# Fitting a nanobody to the surface of ClpS

The site on ClpS, the ATP-dependent Clp protease adapter protein from Prevotella, poses a mixed chemical problem. Greasy side chains lie beside a polar loop and helices studded with acids and histidines, so a binder must cover nonpolar surface while satisfying the polar groups it takes out of water.

The target sequence is: MPQQQSDIRQKTRYKKPRMYKVTMHNDNITTMEFVIKVLIEIFHRTPDDAEQLMLKIHHEGSAMIGVYTYDMARTKVRTVTLMAQEKGFPLKTTYEPE

The starting nanobody, 120 residues long, is: EVQLAESGGGLVEPGGSLRLSCAASGRISSISFMGWGRQAPGKQRELVATINSGGATYYVDSVKGRFTISRDNAKNTVYLQMNSLKPEDTAVYYCNAIIASGSFGASHSWGQGTQVTVSS

Co-folded model of the target and the binder:
């Protein structure tokens, strides 16, 4: 009998997946409330942590928001981009290999 | 609508102390955060410390335990007490006021900056 599932589980169990750094970038249009909302809802930051990250982006031009697998980083960045577009905000969120 | 005046910078030896002040005037009731950033030569500006309207404080790791932000509401003034100063703390320090109803990147009130130099 083939051991298809065990081979896949062994392969993925012992491989360290490539991780992606998600970065959020400052702009002069997107509101503070929207940024905090995104950090809480999409990136699961506590309200205090979201506030601190927002202030870091404001002061420094950008900040790393988190490190995720490829599929998670892509999904989170796409979701944020669509949410921002719906509100007319130019909020830029990017992901790249760590 | 908010004007900021920084003072207290100067030249100090490593291990010394300085106290920065930032007096706010104008439409100060709309301020959600006040704080300090700094910019060293050839480097990007970085956040140093913030205090919100409720008095909660936040510090970057590099200054925790050495720097203390505080406010005097009667004078509309925020202070940065800087102890155990290191050459790495050398920078122009900028006071900043942040209004929660605005855009997160739009120009807020930044002061003109005050130079802090820690030289051996």
């Amino acid at each position: 009998m083939p051991q298809q599932q065990s081979d896949i589980r062994q392969k993925t169990r012992y491989k360290k997946p490539r991780m992606y750094k998600v970065t959020m970038h400052n702009d002069n249009i997107t509101t503070m409330e929207f940024v905090i909302k995104v950090l809480i809802e999409i990136f699961h930051r506590t309200p205090d942590d979201a506030e601190q990250l927002m202030l870091k982006i404001h002061h420094e031009g950008s900040a790393m928001i988190g490190v995720y697998t490829y599929d998670m980083a892509r999904t989170k960045v796409r979701t944020v981009t669509l949410m921002a577009q719906e509100k007319g905000f130019p909020l830029k969120t990017t992901y790249e290999p760590e | 609508e908010v004007q900021l005046a920084e003072s207290g910078g100067g030249l100090v030896e490593p291990g010394g102390s300085l106290r920065l002040s930032c007096a706010a005037s104008g439409r100060i009731s709309s301020i959600s955060f006040m704080g300090w950033g700094r910019q060293a030569p050839g480097k990007q500006r970085e956040l140093v410390a913030t205090i919100n309207s409720g008095g909660a404080t936040y510090y970057v790791d590099s200054v925790k335990g050495r720097f203390t932000i505080s406010r005097d509401n009667a004078k509309n003034t925020v202070y940065l007490q800087m102890n155990s100063l290191k050459p790495e703390d050398t920078a122009v320090y900028y006071c900043n006021a942040i209004i929660a109803s605005g855009s997160f990147g739009a120009s807020h009130s930044w002061g003109q900056g005050t130079q802090v130099t820690v030289s051996s």

Every structure here is a computed model, and every binding outcome is a prediction drawn from such models rather than a measurement. Numbering runs sequentially along each chain, not by an antibody scheme. Changes are always to the binder and are made on the best sequence so far, the working design.

## Design 1: F33P, T50E and F104Y

These changes fall in CDR1, CDR2 and CDR3, respectively. The starting nanobody cannot be placed reliably on ClpS, so the old residues have no assignable partners. The predicted outcome is a destabilized complex. The variant's placement is also uncertain, leaving no contacts to explain the loss.

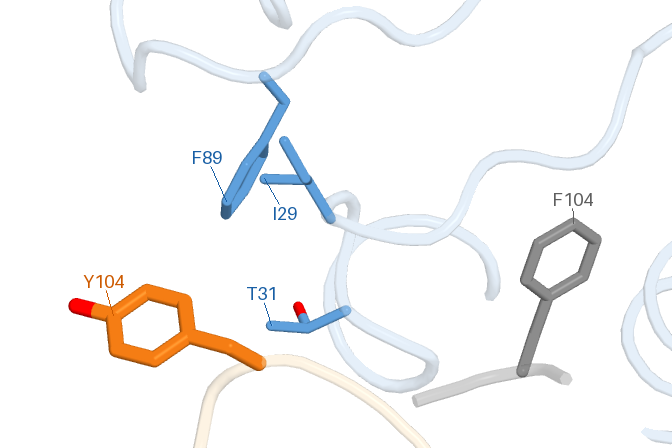
F104Y near target I29, T31 and F89, with the old binder laid onto the new pose, the old side chain gray, the new one orange and target residues blue. The close-ups each come from a single predicted structure, whose polar contacts are dashed; the text follows the consensus of the predictions, so the two can differ.

## Design 2: Y58V, F104R and H108Y

CDR2 loses a ring, while CDR3 takes an arginine and a tyrosine, all at positions without known contacts. The result for predicted binding is a loss relative to the working design. Again, no dependable pose emerges to interpret.

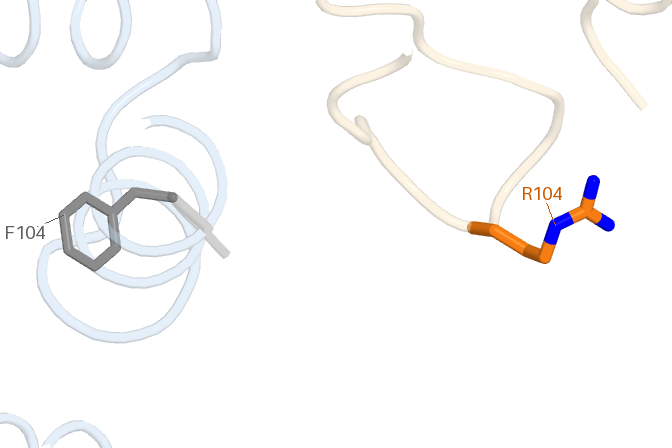
F104R with the old binder laid onto the new pose and no target residue near enough to draw.

## Design 3: T50P and F104Y

Proline enters CDR2 and the CDR3 phenylalanine gains a hydroxyl, with the old contacts still undefined. For this binder, the pair is expected to hinder binding. The geometry remains too uncertain to say why, and the starting sequence stays.

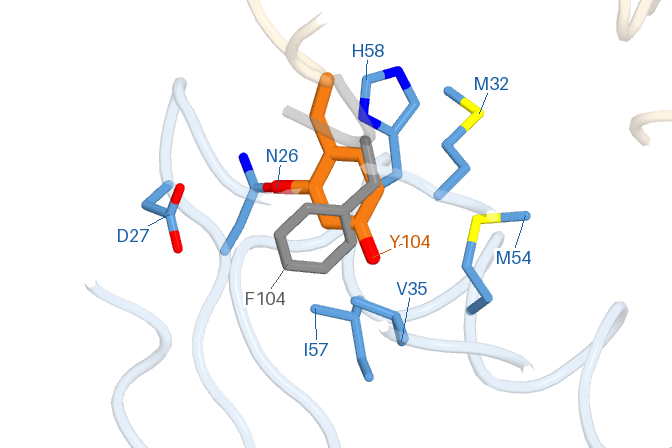
F104Y among target N26, D27, M32, V35, M54, I57 and H58.

## Design 4: G54R, I98L and I99S

A CDR2 glycine and two CDR3 isoleucines are replaced, none with established partners. Computationally, this binder compares favorably with the working design and takes its place.

There is now a credible pose. Binder R54 forms salt bridges with target D48 and E51, L98 rests against target M32 and H58, and S99 grazes that methionine. Pairing a cation with an acidic helix plausibly helps orient the nanobody, though no single change can take the credit.

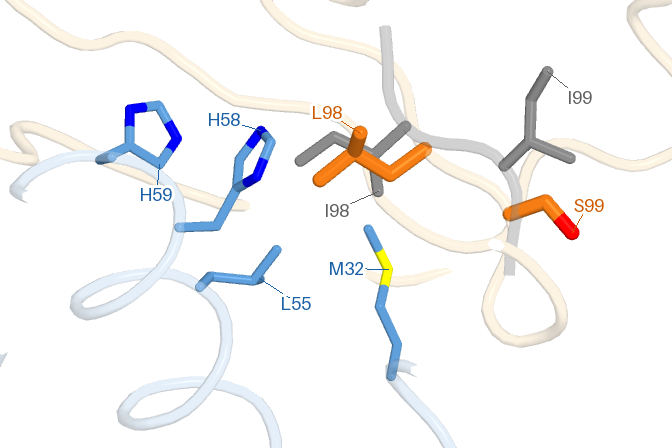
I98L and I99S beside target M32, L55, H58 and H59.

## Design 5: S101A

In CDR3, S101 only brushes target T31 and E33. The verdict on S101A is essentially unchanged predicted binding, so serine stays. Alanine makes the same glancing contacts, suggesting that the hydroxyl contributes little.

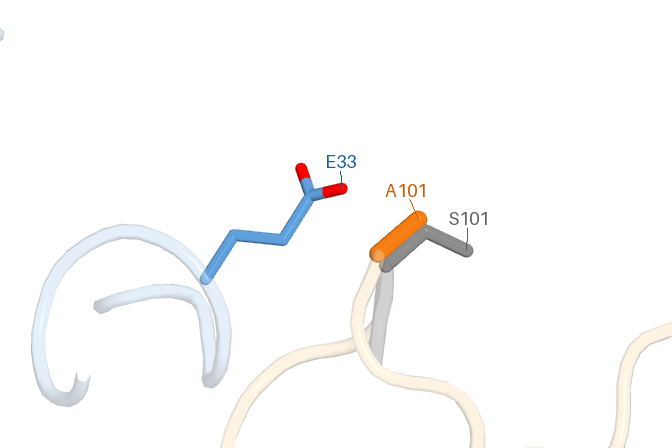
S101A beside target E33.

## Design 6: S103P and S107K

In CDR3, S103 lies against target N28 and I29 and hydrogen-bonds to the N28 backbone, while S107 has no lasting partner. With both changes, predicted affinity is raised, and the pair is carried forward.

P103 keeps both neighbors without the hydrogen bond, and K107 finds no consistent contact. Proline may hold the loop in a useful shape, although this design does not isolate it.

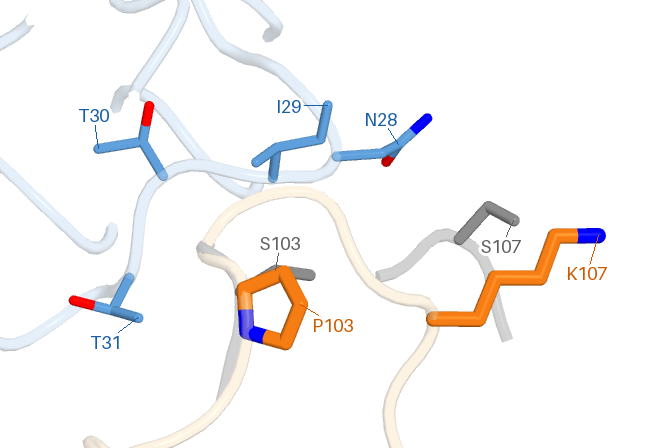
S103P and S107K with target N28, I29, T30 and T31.

## Design 7: F104I

The CDR3 ring of F104 sits in a pocket formed by target N26, D27, T30, M32, V35, M54, I57 and L91, and its backbone hydrogen-bonds to target T30 and H58. Isoleucine here stabilizes the modelled complex and is kept.

I104 preserves the backbone bonds and most of the packing, giving up that against T30 and L91. A smaller, branched hydrocarbon probably fits the methionines and aliphatic walls with less strain.

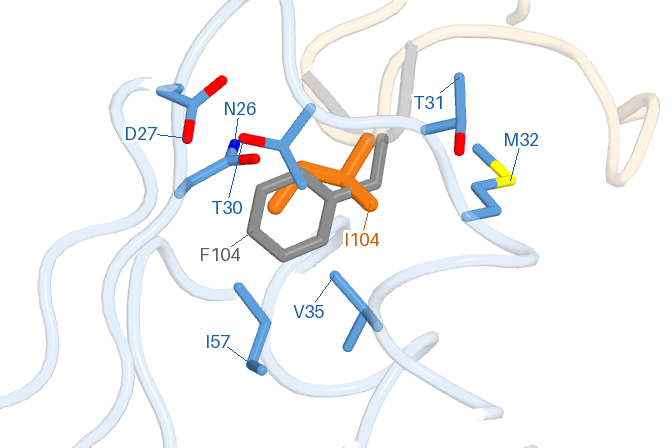
F104I among target N26, D27, T30, T31, M32, V35 and I57.

## Design 8: T50L, S101Q and P103I

Binder T50 leans on target L55, S101 skims target T31 and E33, and P103 meets target N28 and I29. In predicted binding, the result is a large loss, and the changes are dropped. The nanobody no longer has a reliable placement. Crowding at 50 or a loosened CDR3 could be responsible, but there are no contacts to decide by.

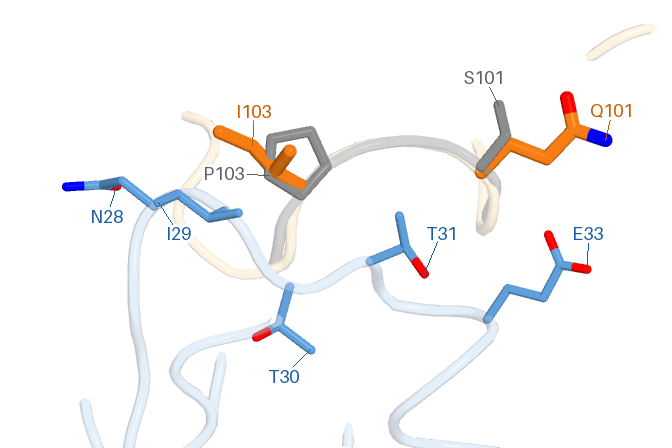
P103I and S101Q with target N28, I29, T30, T31 and E33.

## Design 9: N52S and G102Q

N52 in CDR2 hydrogen-bonds to target E51, and G102 in CDR3 pairs its backbone with that of target M32. Together the changes are predicted to help binding, and both join the working design.

Both bonds survive, and the differences appear elsewhere. Binder T50 now hydrogen-bonds to target H59, the T57 backbone to target Q52, and R54 settles against target E51. Binder F33 and L98 lose their packing with target E51 and M32, respectively. The gain may reflect a reseating of CDR2, driven by either change or both.

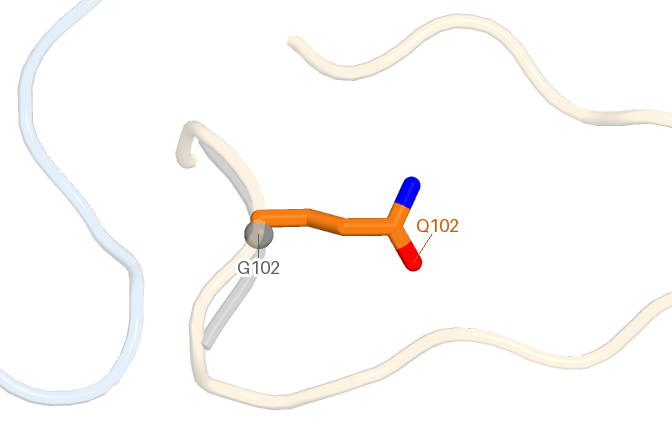
G102Q, with no target residue close enough to show.

## Design 10: S52G and S101W

Binder S52 holds the hydrogen bond to target E51, while S101 lies at the fringe of target T31 and E33. Computationally, this variant binds less favorably than the working design and is set aside.

G52 loses the bond and merely skims target E51 and L55. W101 rests on target E33 and binder F33 and R54 gain contacts, but L98 leaves target H58. The missing hydroxyl is a plausible cause, as is the tryptophan's bulk.

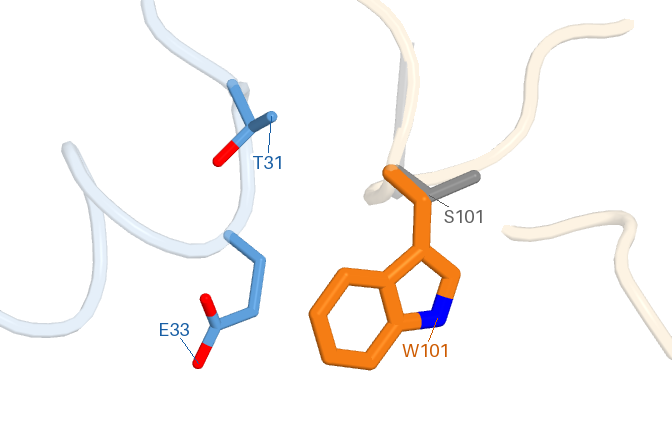
S101W beside target T31 and E33.

## Design 11: A56V and A106S

A56 in CDR2 just reaches target D48, E51 and L55, and A106 in CDR3 grazes target H58. The computed verdict is roughly unchanged binding, and the working design stands. V56 fits against target D48, E51 and Q52, while S106 stays peripheral. Binder I104 gains packing with target M32 as R54 loses it with target E51, so the effects may cancel.

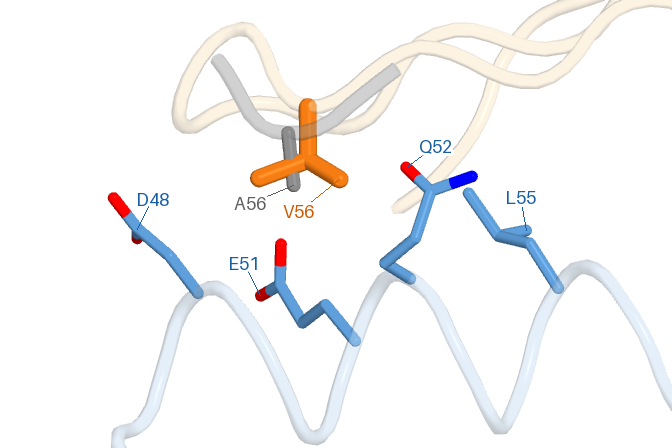
A56V with target D48, E51, Q52 and L55.

## Design 12: I104G

Consider removing the side chain of I104, which contacts target N26, V35, M54, I57 and H58. Predicted affinity is sharply lowered, so isoleucine stays.

Glycine retains only the backbone bond to target T30. Its neighbors suffer too: P103 leaves target N28, and G105 loses its bond to target N26. An empty pocket and a floppier loop are the likely costs, marking this side chain as an anchor.

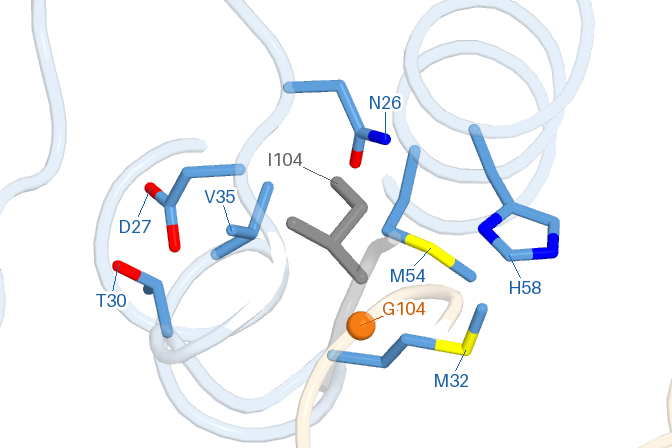
I104G among target N26, D27, T30, M32, V35, M54 and H58.

## Design 13: A56V, K107P and H108G

Binder A56 lightly touches the target's acidic helix. In CDR3, K107 has no regular partner, and H108 lies against target H58 and hydrogen-bonds to it. The predicted outcome is a more stable complex, and all three changes are kept.

V56 again meets target D48, E51 and Q52, while neither P107 nor G108 holds a contact. Binder R54 gains target P47, and L98 and I104 both gain target M32. Since valine brought no net benefit alongside A106S, I suspect the proline and glycine reshape the base of CDR3, though their effect is not isolated.

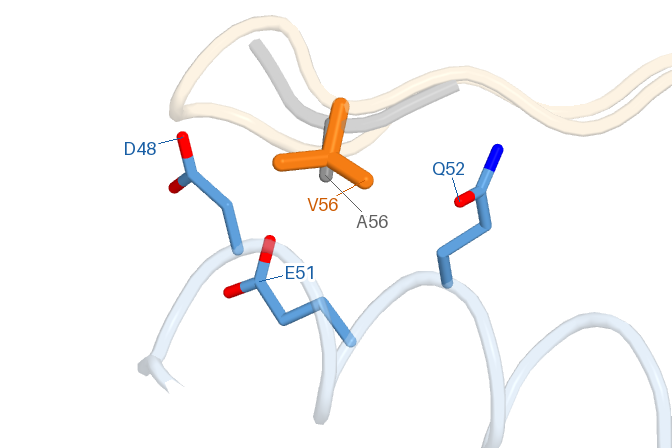
A56V beside target D48, E51 and Q52.

## Design 14: P103R

Binder P103 sits against target N28 and I29. With arginine, the result is a predicted loss of binding, and proline stays. R103 touches the same pair, but the adjoining backbone bonds shift: I104 loses target H58, and G105 trades target N26 for H58. Proline may therefore matter mainly for loop geometry.

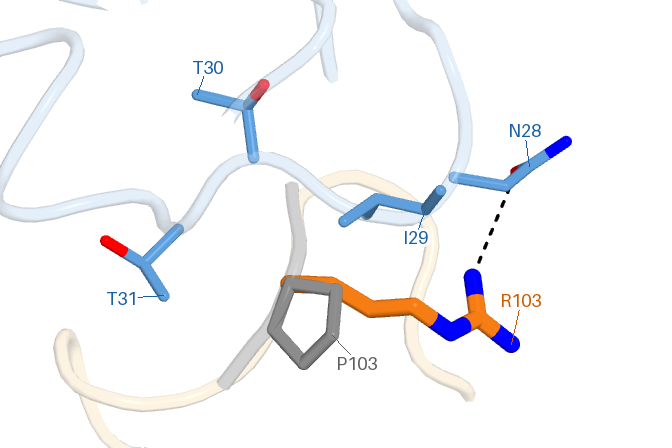
P103R with target N28, I29, T30 and T31.

## Design 15: P103E

An acid now replaces the same proline beside target N28 and I29. For this binder, P103E is expected to hinder binding and is not kept. Glutamate preserves both contacts, and binder I104 even adds packing with target T30, so contacts do not explain the loss. That both charges fall short suggests the ring's restraint is what is missed.

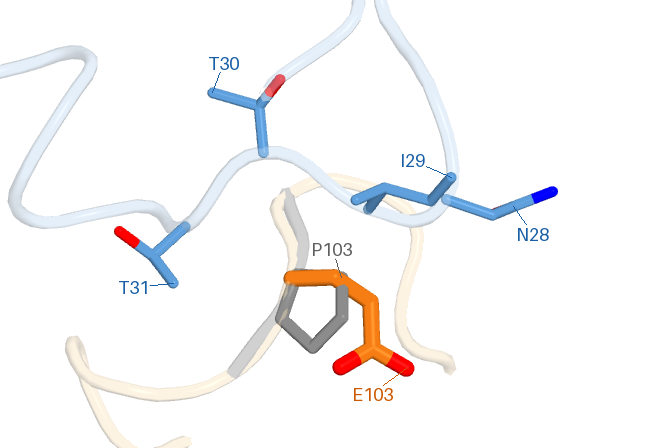
P103E with target N28, I29, T30 and T31.

## Design 16: R54N, P103L and I104Y

Binder R54 bridges to target D48 and E51, P103 meets target N28 and I29, and I104 occupies the pocket. Computationally, the variant binds far less favorably than the working design and is discarded.

N54 offers only a hydrogen bond to target E51, while L103 keeps proline's neighbors. Y104 reaches further, touching target L91 and bonding to the backbone of target H25. Lost charge pairing, lost rigidity and pocket crowding could each outweigh those additions.

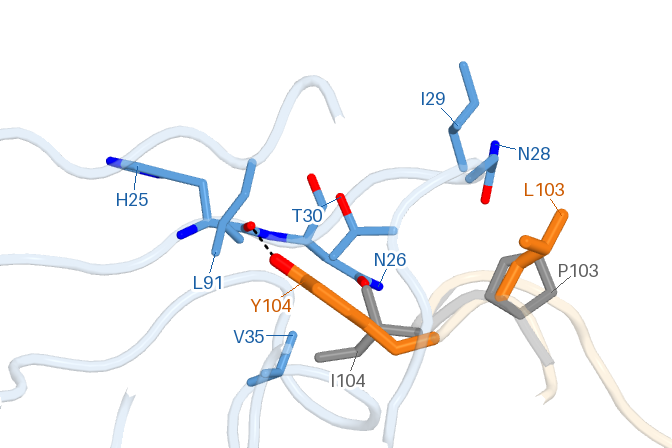
I104Y and P103L with target H25, N26, N28, I29, T30, V35 and L91.

## Design 17: I104V and A106S

Binder I104 contacts the pocket walls, including target I57, while A106 brushes target N28 and H58. The verdict is about the same predicted binding, and the working design is retained. Valine loses I57 but keeps the other walls and both backbone bonds, and serine remains marginal. The pocket apparently tolerates a slightly shorter branched residue.

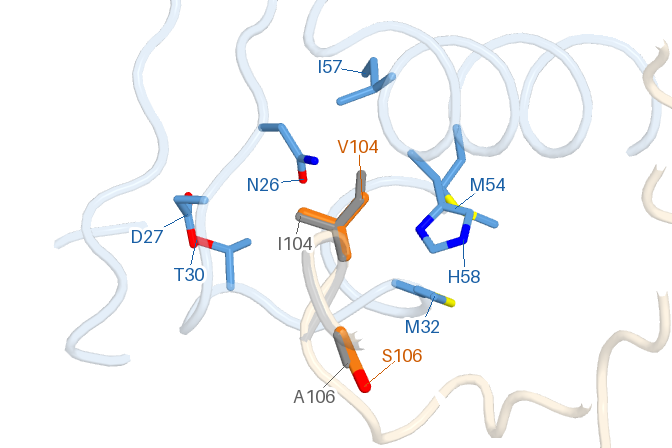
I104V and A106S with target N26, D27, T30, M32, M54, I57 and H58.

## Design 18: V56Y, Y58A and A106T

In CDR2, V56 touches target D48, E51 and Q52, and Y58 spreads across target L55, K56, H59 and E60, hydrogen-bonding to the last. Binder A106 grazes target N28 and H58. With these changes, expected affinity is greatly lowered, and none is kept.

A58 loses hold of the target, Y56 retains only target D48, and T106 stays marginal. Binder T57 and G105 also lose backbone bonds. Removing the broad Y58 contact is a likely cause, though extra bulk at 56 may contribute.

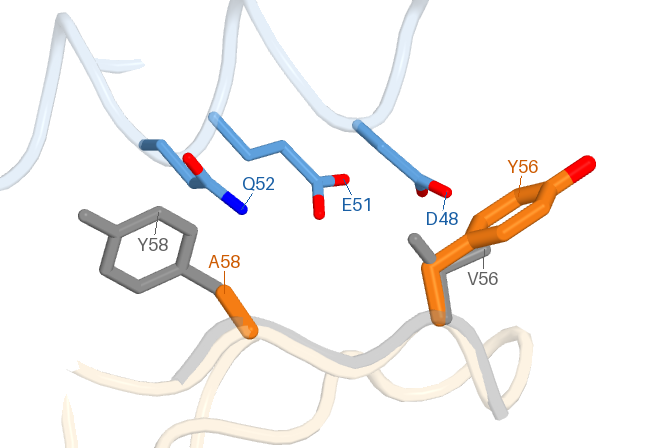
Y58A and V56Y near target D48, E51 and Q52, with the old binder laid onto the new pose.

## Design 19: P103Y and I104K

Binder P103 rests on target N28 and I29, and I104 sits in the adjoining pocket. Changing both strongly destabilizes the modelled complex, so the working design stands.

Y103 keeps proline's partners. K104 forms a salt bridge with target D27 and bonds to the backbone of target H25, but loses packing with target M54 and H58. Burying a charge may cost more than these bonds repay, although proline's removal confounds that reading.

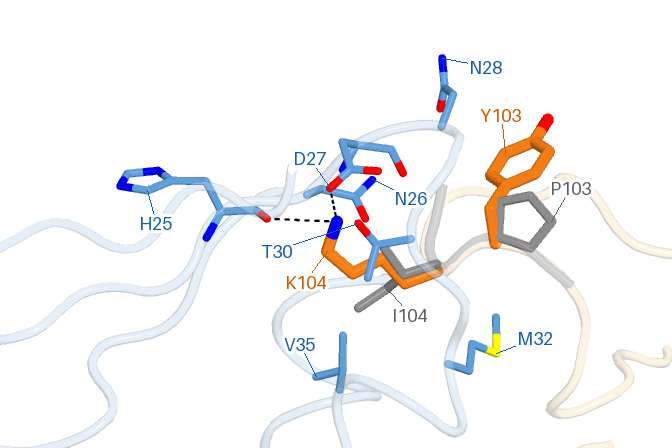
I104K and P103Y with target H25, N26, D27, N28, T30, M32 and V35.

## The final design and what ClpS wants

The best overall is design 13, predicted to bind far better than the start, with a confidently modelled interface. Relative to the start, it carries N52S, G54R, A56V, I98L, I99S, G102Q, S103P, F104I, S107P and H108G.

Its sequence is: EVQLAESGGGLVEPGGSLRLSCAASGRISSISFMGWGRQAPGKQRELVATISSRGVTYYVDSVKGRFTISRDNAKNTVYLQMNSLKPEDTAVYYCNALSASQPIGAPGSWGQGTQVTVSS

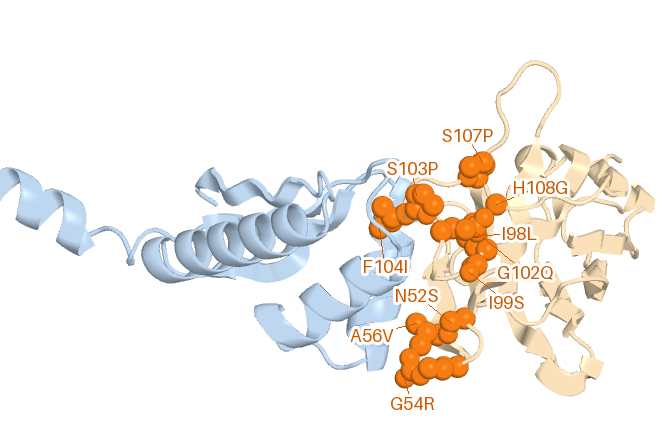
The whole final complex, with the target pale blue, the binder pale orange and side chains that differ from the start as orange spheres.

The predictions favor a CDR3 that puts a branched aliphatic residue at 104, isoleucine or probably valine, into the pocket around target M32, V35 and M54, with proline just before it. The backbones of binder A100, Q102, I104 and G105 supply hydrogen bonds around that anchor, while F33 and L98 cover nearby nonpolar surface.

Along the target's acidic helix, they favor a hydrogen-bonding residue at binder 52, arginine at 54, a compact side chain at 56 and tyrosine at 58. These preferences are less certain because they come from combined changes.

The models argue most clearly against emptying the pocket or exchanging P103 for a charged residue, and more tentatively against tyrosine or lysine at 104. Those longer side chains find new polar partners, yet the predictions favor a modest hydrophobic anchor on a restrained loop.